# Nanobody interface changes against an Oceanospirillaceae dehydrogenase

The target is a dehydrogenase from Oceanospirillaceae.

Target sequence: MSERLNDLTQRLHQVGERLRKAQPQSAGVISDEILHQLDQVIDQLREHSGAGYQEGHDWVVQIFTHLPQLNPVIDRDILWYFGGDCLHFLTDDEIALFQQLDEKEAEAESNGEDFDRTAEKARLSAAD

Starting nanobody, numbered sequentially along the chain: QVQLVESGGGLVQSGDSLRLSCTASGRTFSIVAAGWYRQAPGKRRELVADILSDVVINYADSVKGRFTISRDNTKDTVYLQMNSLKPEDTAVYYCNARFSENYRDYWGKGTQVTVSS

Computed backbone of the complex, before any changes:
């Protein structure tokens, strides 16, 4: 659980950094308000606030609904971690990949084994 | 199967310009994100520039102001305009792209850029 929360929070932080770098040349598409909302989500997640998960979910849905040109900046893992309405933006193949990945992670944990989610995701995505 | 083919590399003098092209073949889906990476001998592959959308473009600090990434989705082609080249830019340059079909990363085989002093 805490490893998934840390991964989610780290990915959201990277999203924020990329958006800030791009903001001056975005012609107003990347607003201060969107960045501020994301910062609040990250702070709430780091504080283990119950609101952070719901507000993060809603922030992502807002992007996909109203600012679709920003969609590629949102890691697909973020959609999976938030779930709910975010799952509508994933393909069936992506959902199957993430389900398989979560199943493998759970198996490793029950066996007391380390699990490298990034490496396994890359392996499964190669489809070879 | 999607394949990325880079072109435009070569041997140039310090201060020269080159334009790299990366074209996708065998695909029917839109480019979601694309980038250029480089790897010098004995070094890790590093990001040079990427374009995640028309409004989200990032550059490595070492190339900012000199290099420009762009794309033409009607031609499924990604470009890297490299100006004011330095010997430190010498590397194999790789194209990376992600497509809307499966959001997988595809890599080209690379093109050599050599900048002599």
């Amino acid at each position: 659980m805490s490893e998934r929360l840390n991964d989610l929070t780290q990915r959201l932080h990277q999203v924020g950094e990329r958006l800030r770098k791009a903001q001056p040349q975005s012609a107003g598409v990347i607003s201060d308000e969107i960045l501020h909302q994301l910062d609040q989500v990250i702070d709430q997640l780091r504080e283990h606030s119950g609101a952070g998960y719901q507000e993060g979910h809603d922030w992502v849905v807002q992007i996909f609904t109203h600012l679709p040109q920003l969609n590629p900046v949102i890691d697909r893992d973020i959609l999976w971690y938030f779930g709910g309405d975010c799952l509508h933006f994933l393909t069936d193949d992506e959902i199957a990949l993430f389900q398989q990945l979560d199943e493998k992670e759970a198996e490793a944990e029950s066996n007391g084994e380390d699990f490298d989610r990034t490496a396994e995701k890359a392996r499964l995505s190669a489809a070879d | 199967q999607v394949q990325l083919v880079e072109s435009g590399g070569g041997l140039v003098q310090s201060g020269d310009s080159l334009r790299l092209s990366c074209t996708a073949s065998g695909r029917t889906f839109s480019i979601v994100a694309a980038g250029w990476y480089r790897q010098a001998p004995g070094k890790r592959r590093e990001l040079v520039a990427d374009i995640l959308s028309d409004v989200v473009i990032n550059y490595a600090d070492s190339v900012k102001g000199r290099f420009t990434i762009s794309r033409d989705n009607t031609k499924d082609t990604v470009y890297l305009q490299m100006n004011s080249l330095k010997p430190e830019d010498t590397a194999v340059y790789y194209c990376n792209a992600r497509f809307s079909e499966n959001y997988r990363d595809y890599w080209g085989k690379g093109t050599q850029v050599t900048v002599s002093s």

All structures and effects described here are computed predictions, and none has been measured in the laboratory.

## CDR2 and CDR3 packing contacts

In trial 1, the binder change V55T is predicted to weaken binding. V55, in CDR2, rests against target S26 and V29, whereas the variant cannot be placed reliably on the target. Threonine is close to valine in size but replaces a methyl with a hydroxyl, which suggests that this site prefers a nonpolar surface.

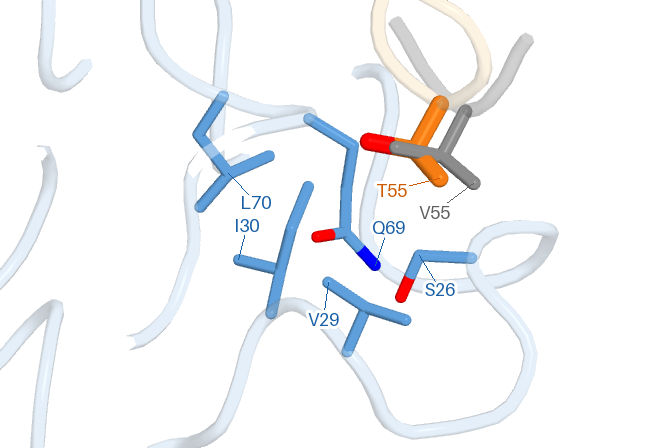
V55T, overlaid on the parent pose near target S26, V29, I30, Q69 and L70, with the old side chain gray, the new one orange and target residues blue. Here and below, any dashes link polar atoms that lie close in one sampled model; the text goes by what most predictions agree on, which may be fewer bonds.

Trial 2 makes the CDR3 change Y103L, and predicted affinity decreases. The tyrosine lies against target R76, T91 and E94, while the leucine variant has no dependable binding geometry. Leucine remains hydrophobic but lacks the flat ring and hydroxyl that may suit these polar neighbours.

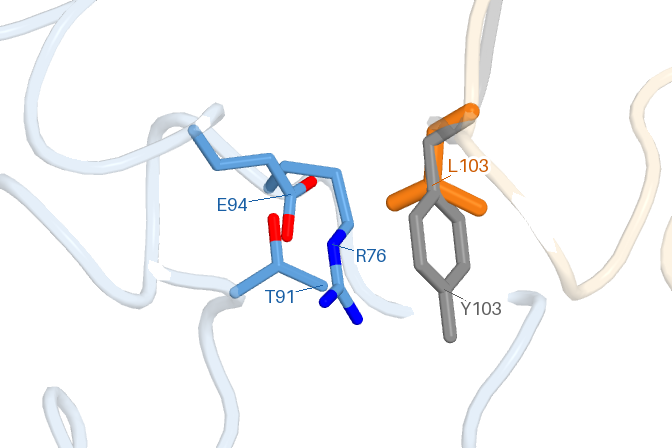
Y103L, overlaid on the parent pose beside target R76, T91 and E94.

With L52S in CDR2, trial 3 is predicted to bind much more weakly. L52 contacts target R18 and V73, and the modelled complex becomes uncertain without it. Serine is probably too short and polar to cover the valine and the aliphatic stem of the arginine.

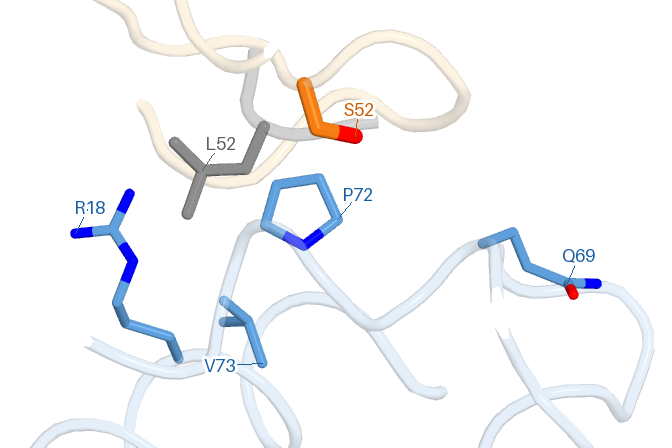
L52S, overlaid on the parent pose with target R18, Q69, P72 and V73.

Trial 4, Y103N, is predicted to destabilize the complex. No reliable contacts can be assigned in place of the tyrosine's packing against target R76, T91 and E94. A small amide can form hydrogen bonds, but polarity alone apparently does not replace the ring.

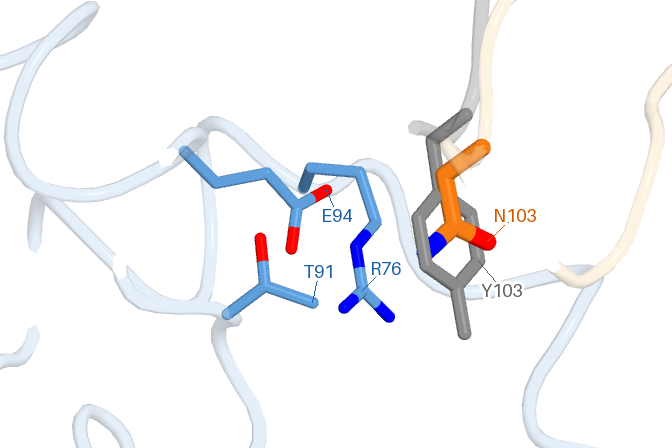
Y103N beside target R76, T91 and E94.

Trial 5 introduces V55W, and predicted affinity falls. Valine's fit against target S26 and V29 gives way to an uncertain arrangement. Tryptophan offers ample nonpolar surface, so its bulk or shape may be the difficulty.

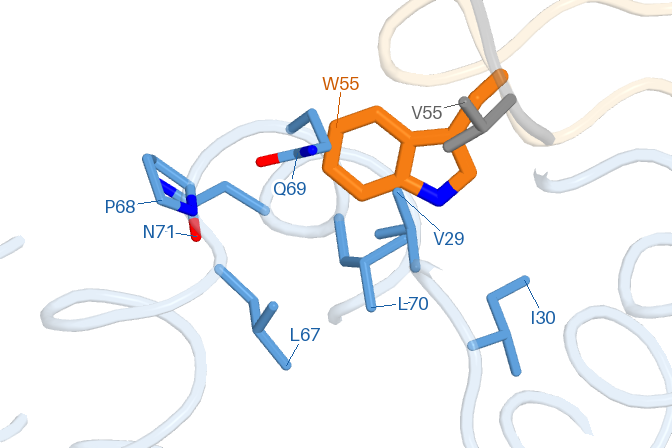
V55W, overlaid on the parent pose near target V29, I30 and L67 through N71.

In trial 6, Y103M is predicted to weaken binding greatly. The variant again has no trustworthy placement, so its contacts with target R76, T91 and E94 are unknown. Together with leucine and asparagine, flexible methionine suggests that this position needs a broad, rigid side chain.

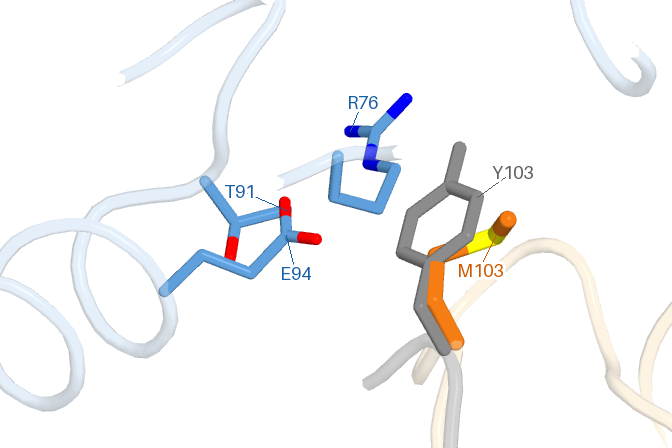
Y103M, overlaid on the parent pose beside target R76, T91 and E94.

## CDR1 beside target P72

Trial 7, V32I, leaves predicted affinity essentially unchanged. Binder V32 sits against target P72, which isoleucine only grazes despite its extra carbon. The added bulk appears to find nothing useful to fill, and the starting nanobody remains the parent sequence.

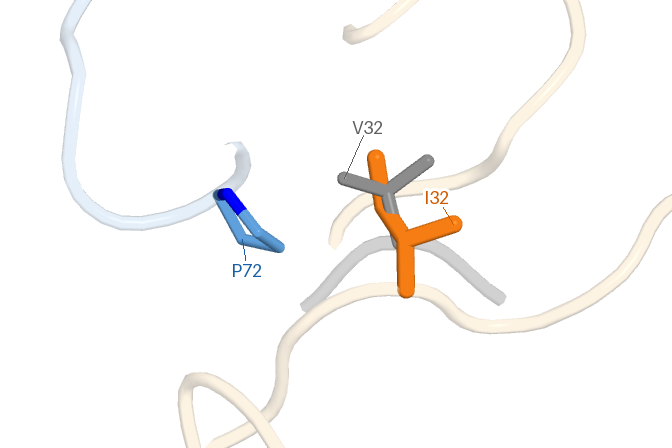
V32I next to target P72.

## The target V29 patch and C-terminal tail

Trial 8 combines V55F in CDR2 with R104K in CDR3 and is predicted to strengthen binding. F55 keeps valine's contacts with target S26 and V29 and extends to Q25, I30, Q69 and L70. R104 had hydrogen-bonded to the backbone of target S125 and A126, while K104 only brushes S125. Elsewhere, binder N58 gains a hydrogen bond to target K21, and binder S53 loses one to the backbone of target Q69.

A phenyl ring plausibly fills this partly hydrophobic patch better than valine, without the bulk of tryptophan. Neither change is tested alone, however, so the gain belongs to the pair. Both enter the parent sequence.

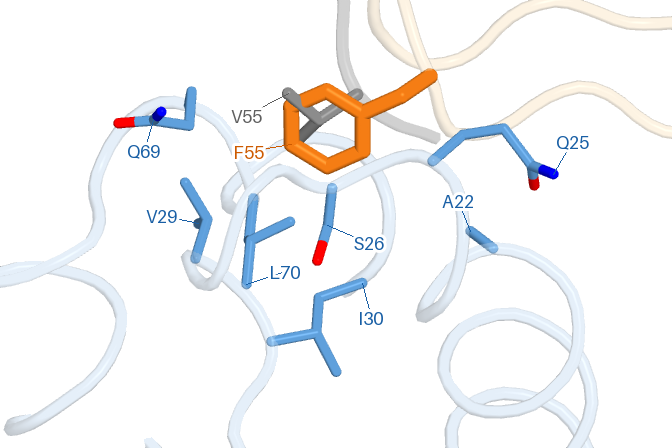
V55F among target A22, Q25, S26, V29, I30, Q69 and L70.

## CDR2 opposite target R18

In trial 9, D50G is predicted to destabilize the complex severely. Binder D50 forms a salt bridge with target R18, and the glycine variant cannot be positioned with confidence. Glycine removes the charge and may also loosen the backbone.

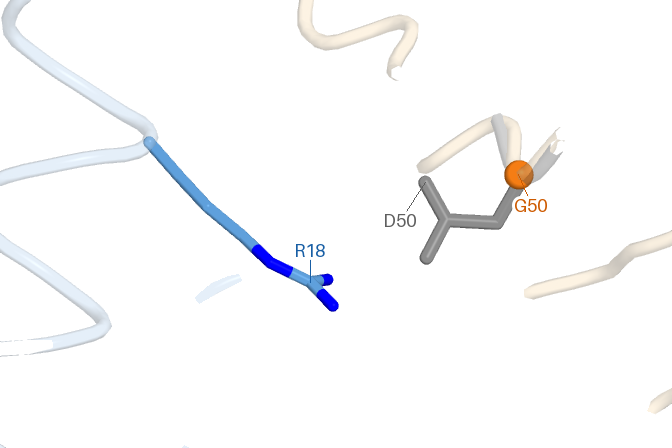
D50G, overlaid on the parent pose opposite target R18.

Trial 10 tests D50T, and predicted affinity drops sharply. Neutral threonine cannot reproduce the salt bridge to target R18, and the binding geometry is again unresolved. Because threonine does not share glycine's flexibility, the missing carboxylate is the likelier cause of both results.

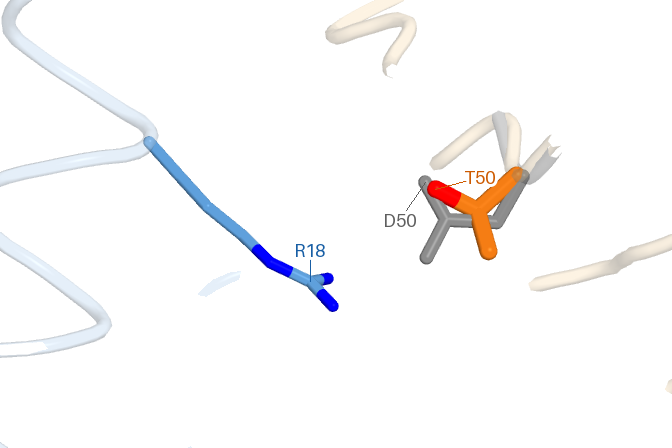
D50T, overlaid on the parent pose opposite target R18.

## CDR3 and the surface around target P72

Trial 11, carrying Y103W, is predicted to bind more tightly. Tyrosine contacts target R76, T91 and E94, whereas tryptophan keeps R76 and exchanges the other two for N71 and P72. Its broad indole may pack well against proline and arginine, consistent with the losses predicted for every nonaromatic replacement tried here. W103 joins the parent sequence.

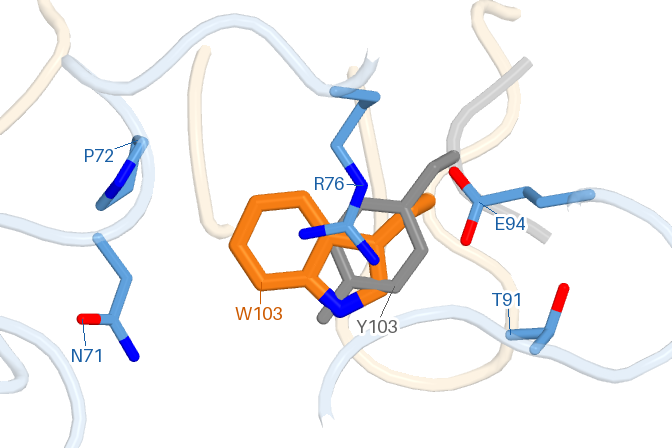
Y103W with target N71, P72, R76, T91 and E94.

Trial 12 pairs F99M with D105H, and predicted affinity decreases steeply. Neither CDR3 position holds a persistent target contact before or after, so the contacts do not explain the result. An altered loop shape is possible, but the two changes cannot be separated.

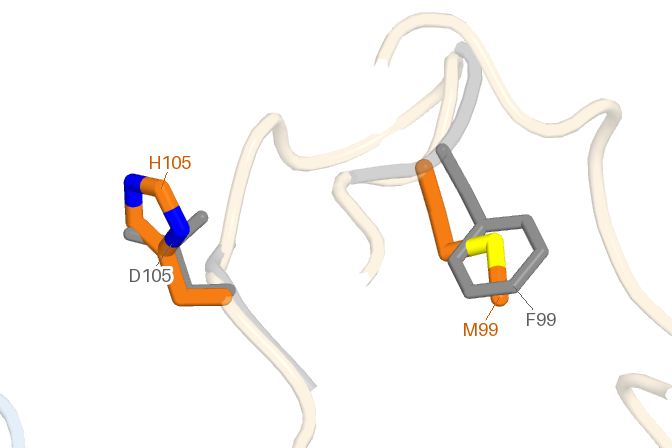
F99M and D105H, with no target residue near enough to be drawn.

In trial 13, R98L is predicted to weaken binding greatly. Binder R98 makes only glancing contact with target P72, and leucine makes no lasting contact. That difference seems too small for the effect, so the arginine may instead support CDR3 or contribute through its charge.

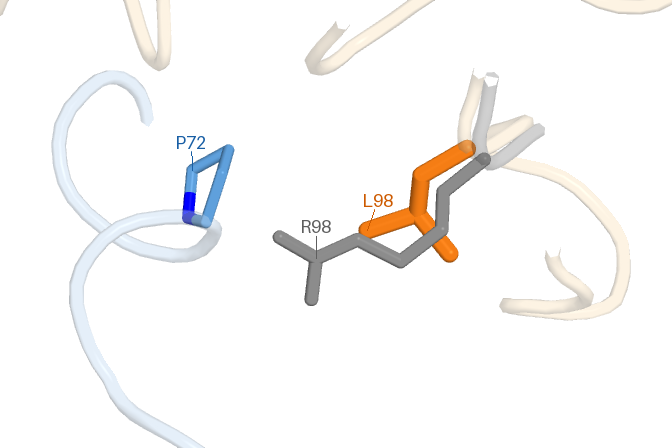
R98L near target P72.

## CDR2 opposite target K21

Trial 14 makes the change N58D, which is predicted to stabilize the complex. The hydrogen bond from binder N58 to target K21 becomes a salt bridge. Aspartate has nearly the same shape as asparagine, so the gain probably comes from placing a negative charge beside the lysine. D58 is carried forward in the parent sequence.

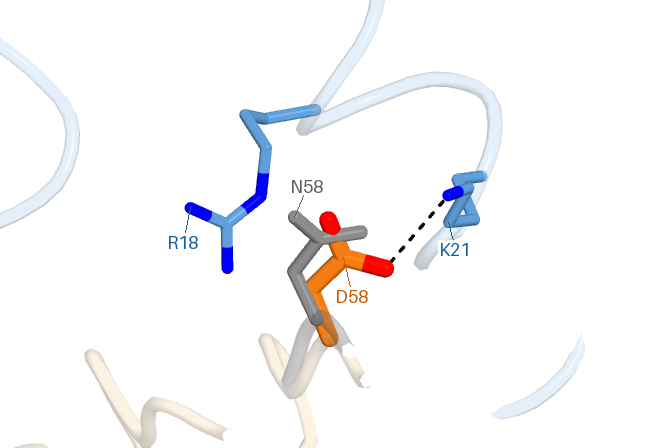
N58D with target R18 and K21.

## The CDR1 and CDR3 periphery

In trial 15, T28D has no appreciable effect on predicted affinity and is not retained. Neither side chain at this CDR1 position engages the target consistently. The contrast with N58D suggests that an added negative charge helps when it has a nearby partner.

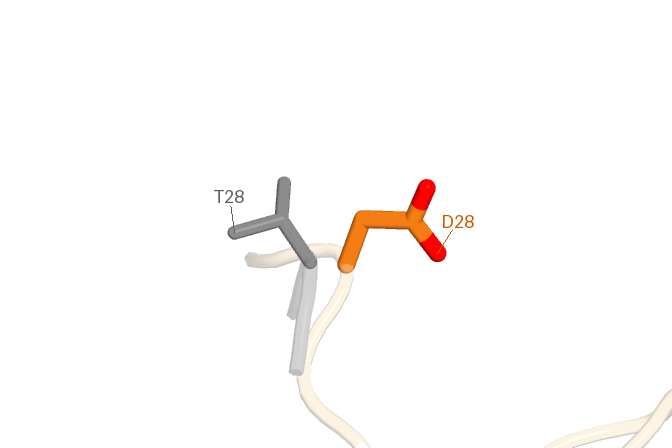
T28D, with no target residue near enough to be drawn.

Trial 16 combines R98L and S100D and is predicted to bind more weakly. The light contact of binder R98 with target P72 disappears, position 100 has no stable contact in either form, and binder D58 gains packing against target K21. The loss is smaller than for R98L alone, but the parent sequence now includes D58, so the difference cannot be credited to S100D.

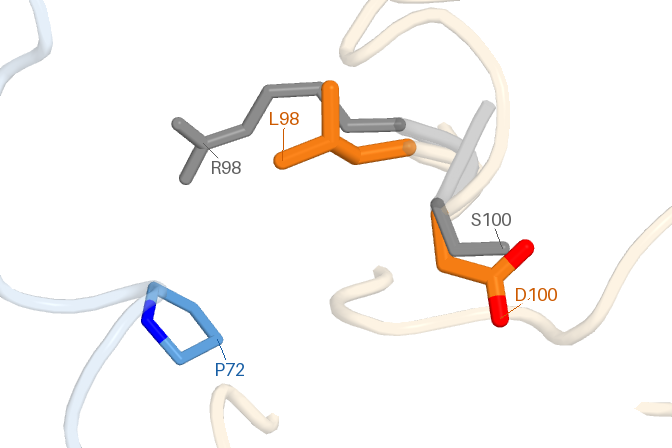
R98L and S100D near target P72.

Trial 17 tests R98A, and predicted affinity decreases. Like leucine, alanine gives up the marginal contact with target P72. Losses with both a small and a larger nonpolar residue point to a role for arginine itself, though the contacts do not reveal it.

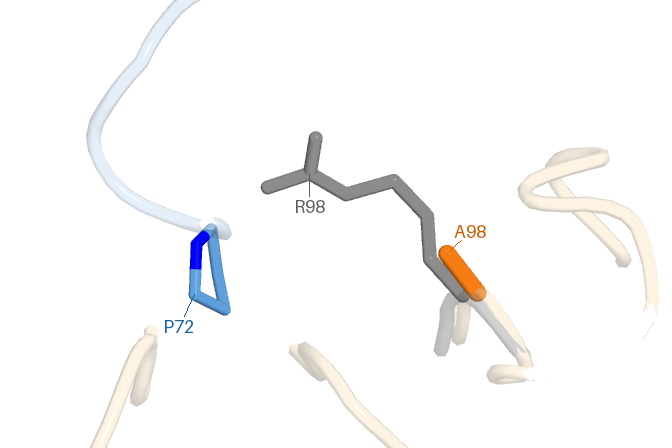
R98A near target P72.

## The assembled interface

The best design comes from trial 14 and carries V55F, N58D, Y103W and R104K. It is predicted to bind far more tightly than the starting nanobody, and its interface is modelled with moderate confidence.

Final sequence: QVQLVESGGGLVQSGDSLRLSCTASGRTFSIVAAGWYRQAPGKRRELVADILSDFVIDYADSVKGRFTISRDNTKDTVYLQMNSLKPEDTAVYYCNARFSENWKDYWGKGTQVTVSS

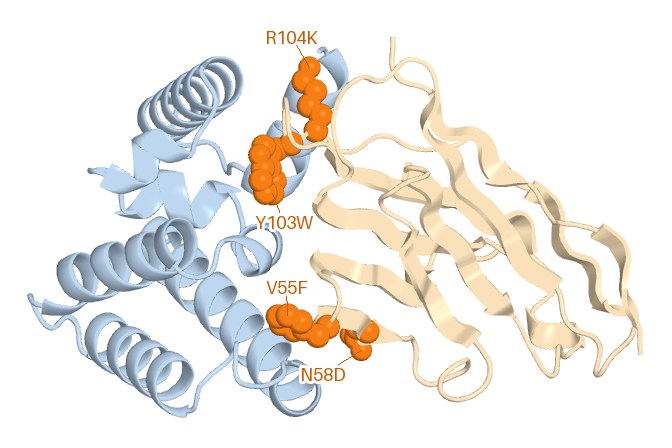
The whole final complex, with the target pale blue, the binder pale orange and side chains that differ from the start as orange spheres.

In CDR2, the predictions favor acidic residues flanking a hydrophobic centre. Binder D50 and D58 form salt bridges with target R18 and K21, respectively. Binder L52 covers target R18 and V73, while V56, which is never varied, meets target A22 and V73. Binder F55 fills the patch around target V29, I30 and L70, although its predicted benefit is seen only together with K104.

In CDR3, the predictions favor a large aromatic residue at 103, preferably tryptophan against target N71, P72 and R76. Binder K104 forms a salt bridge with target D128 in the final model. They also favor keeping binder R98 and the F99 and D105 pair, despite little or no direct contact.

The binder changes to avoid, on these predictions, are removing the charge at 50, placing a small polar residue at 52, using threonine or tryptophan at 55, making 98 nonpolar and giving up the aromatic ring at 103.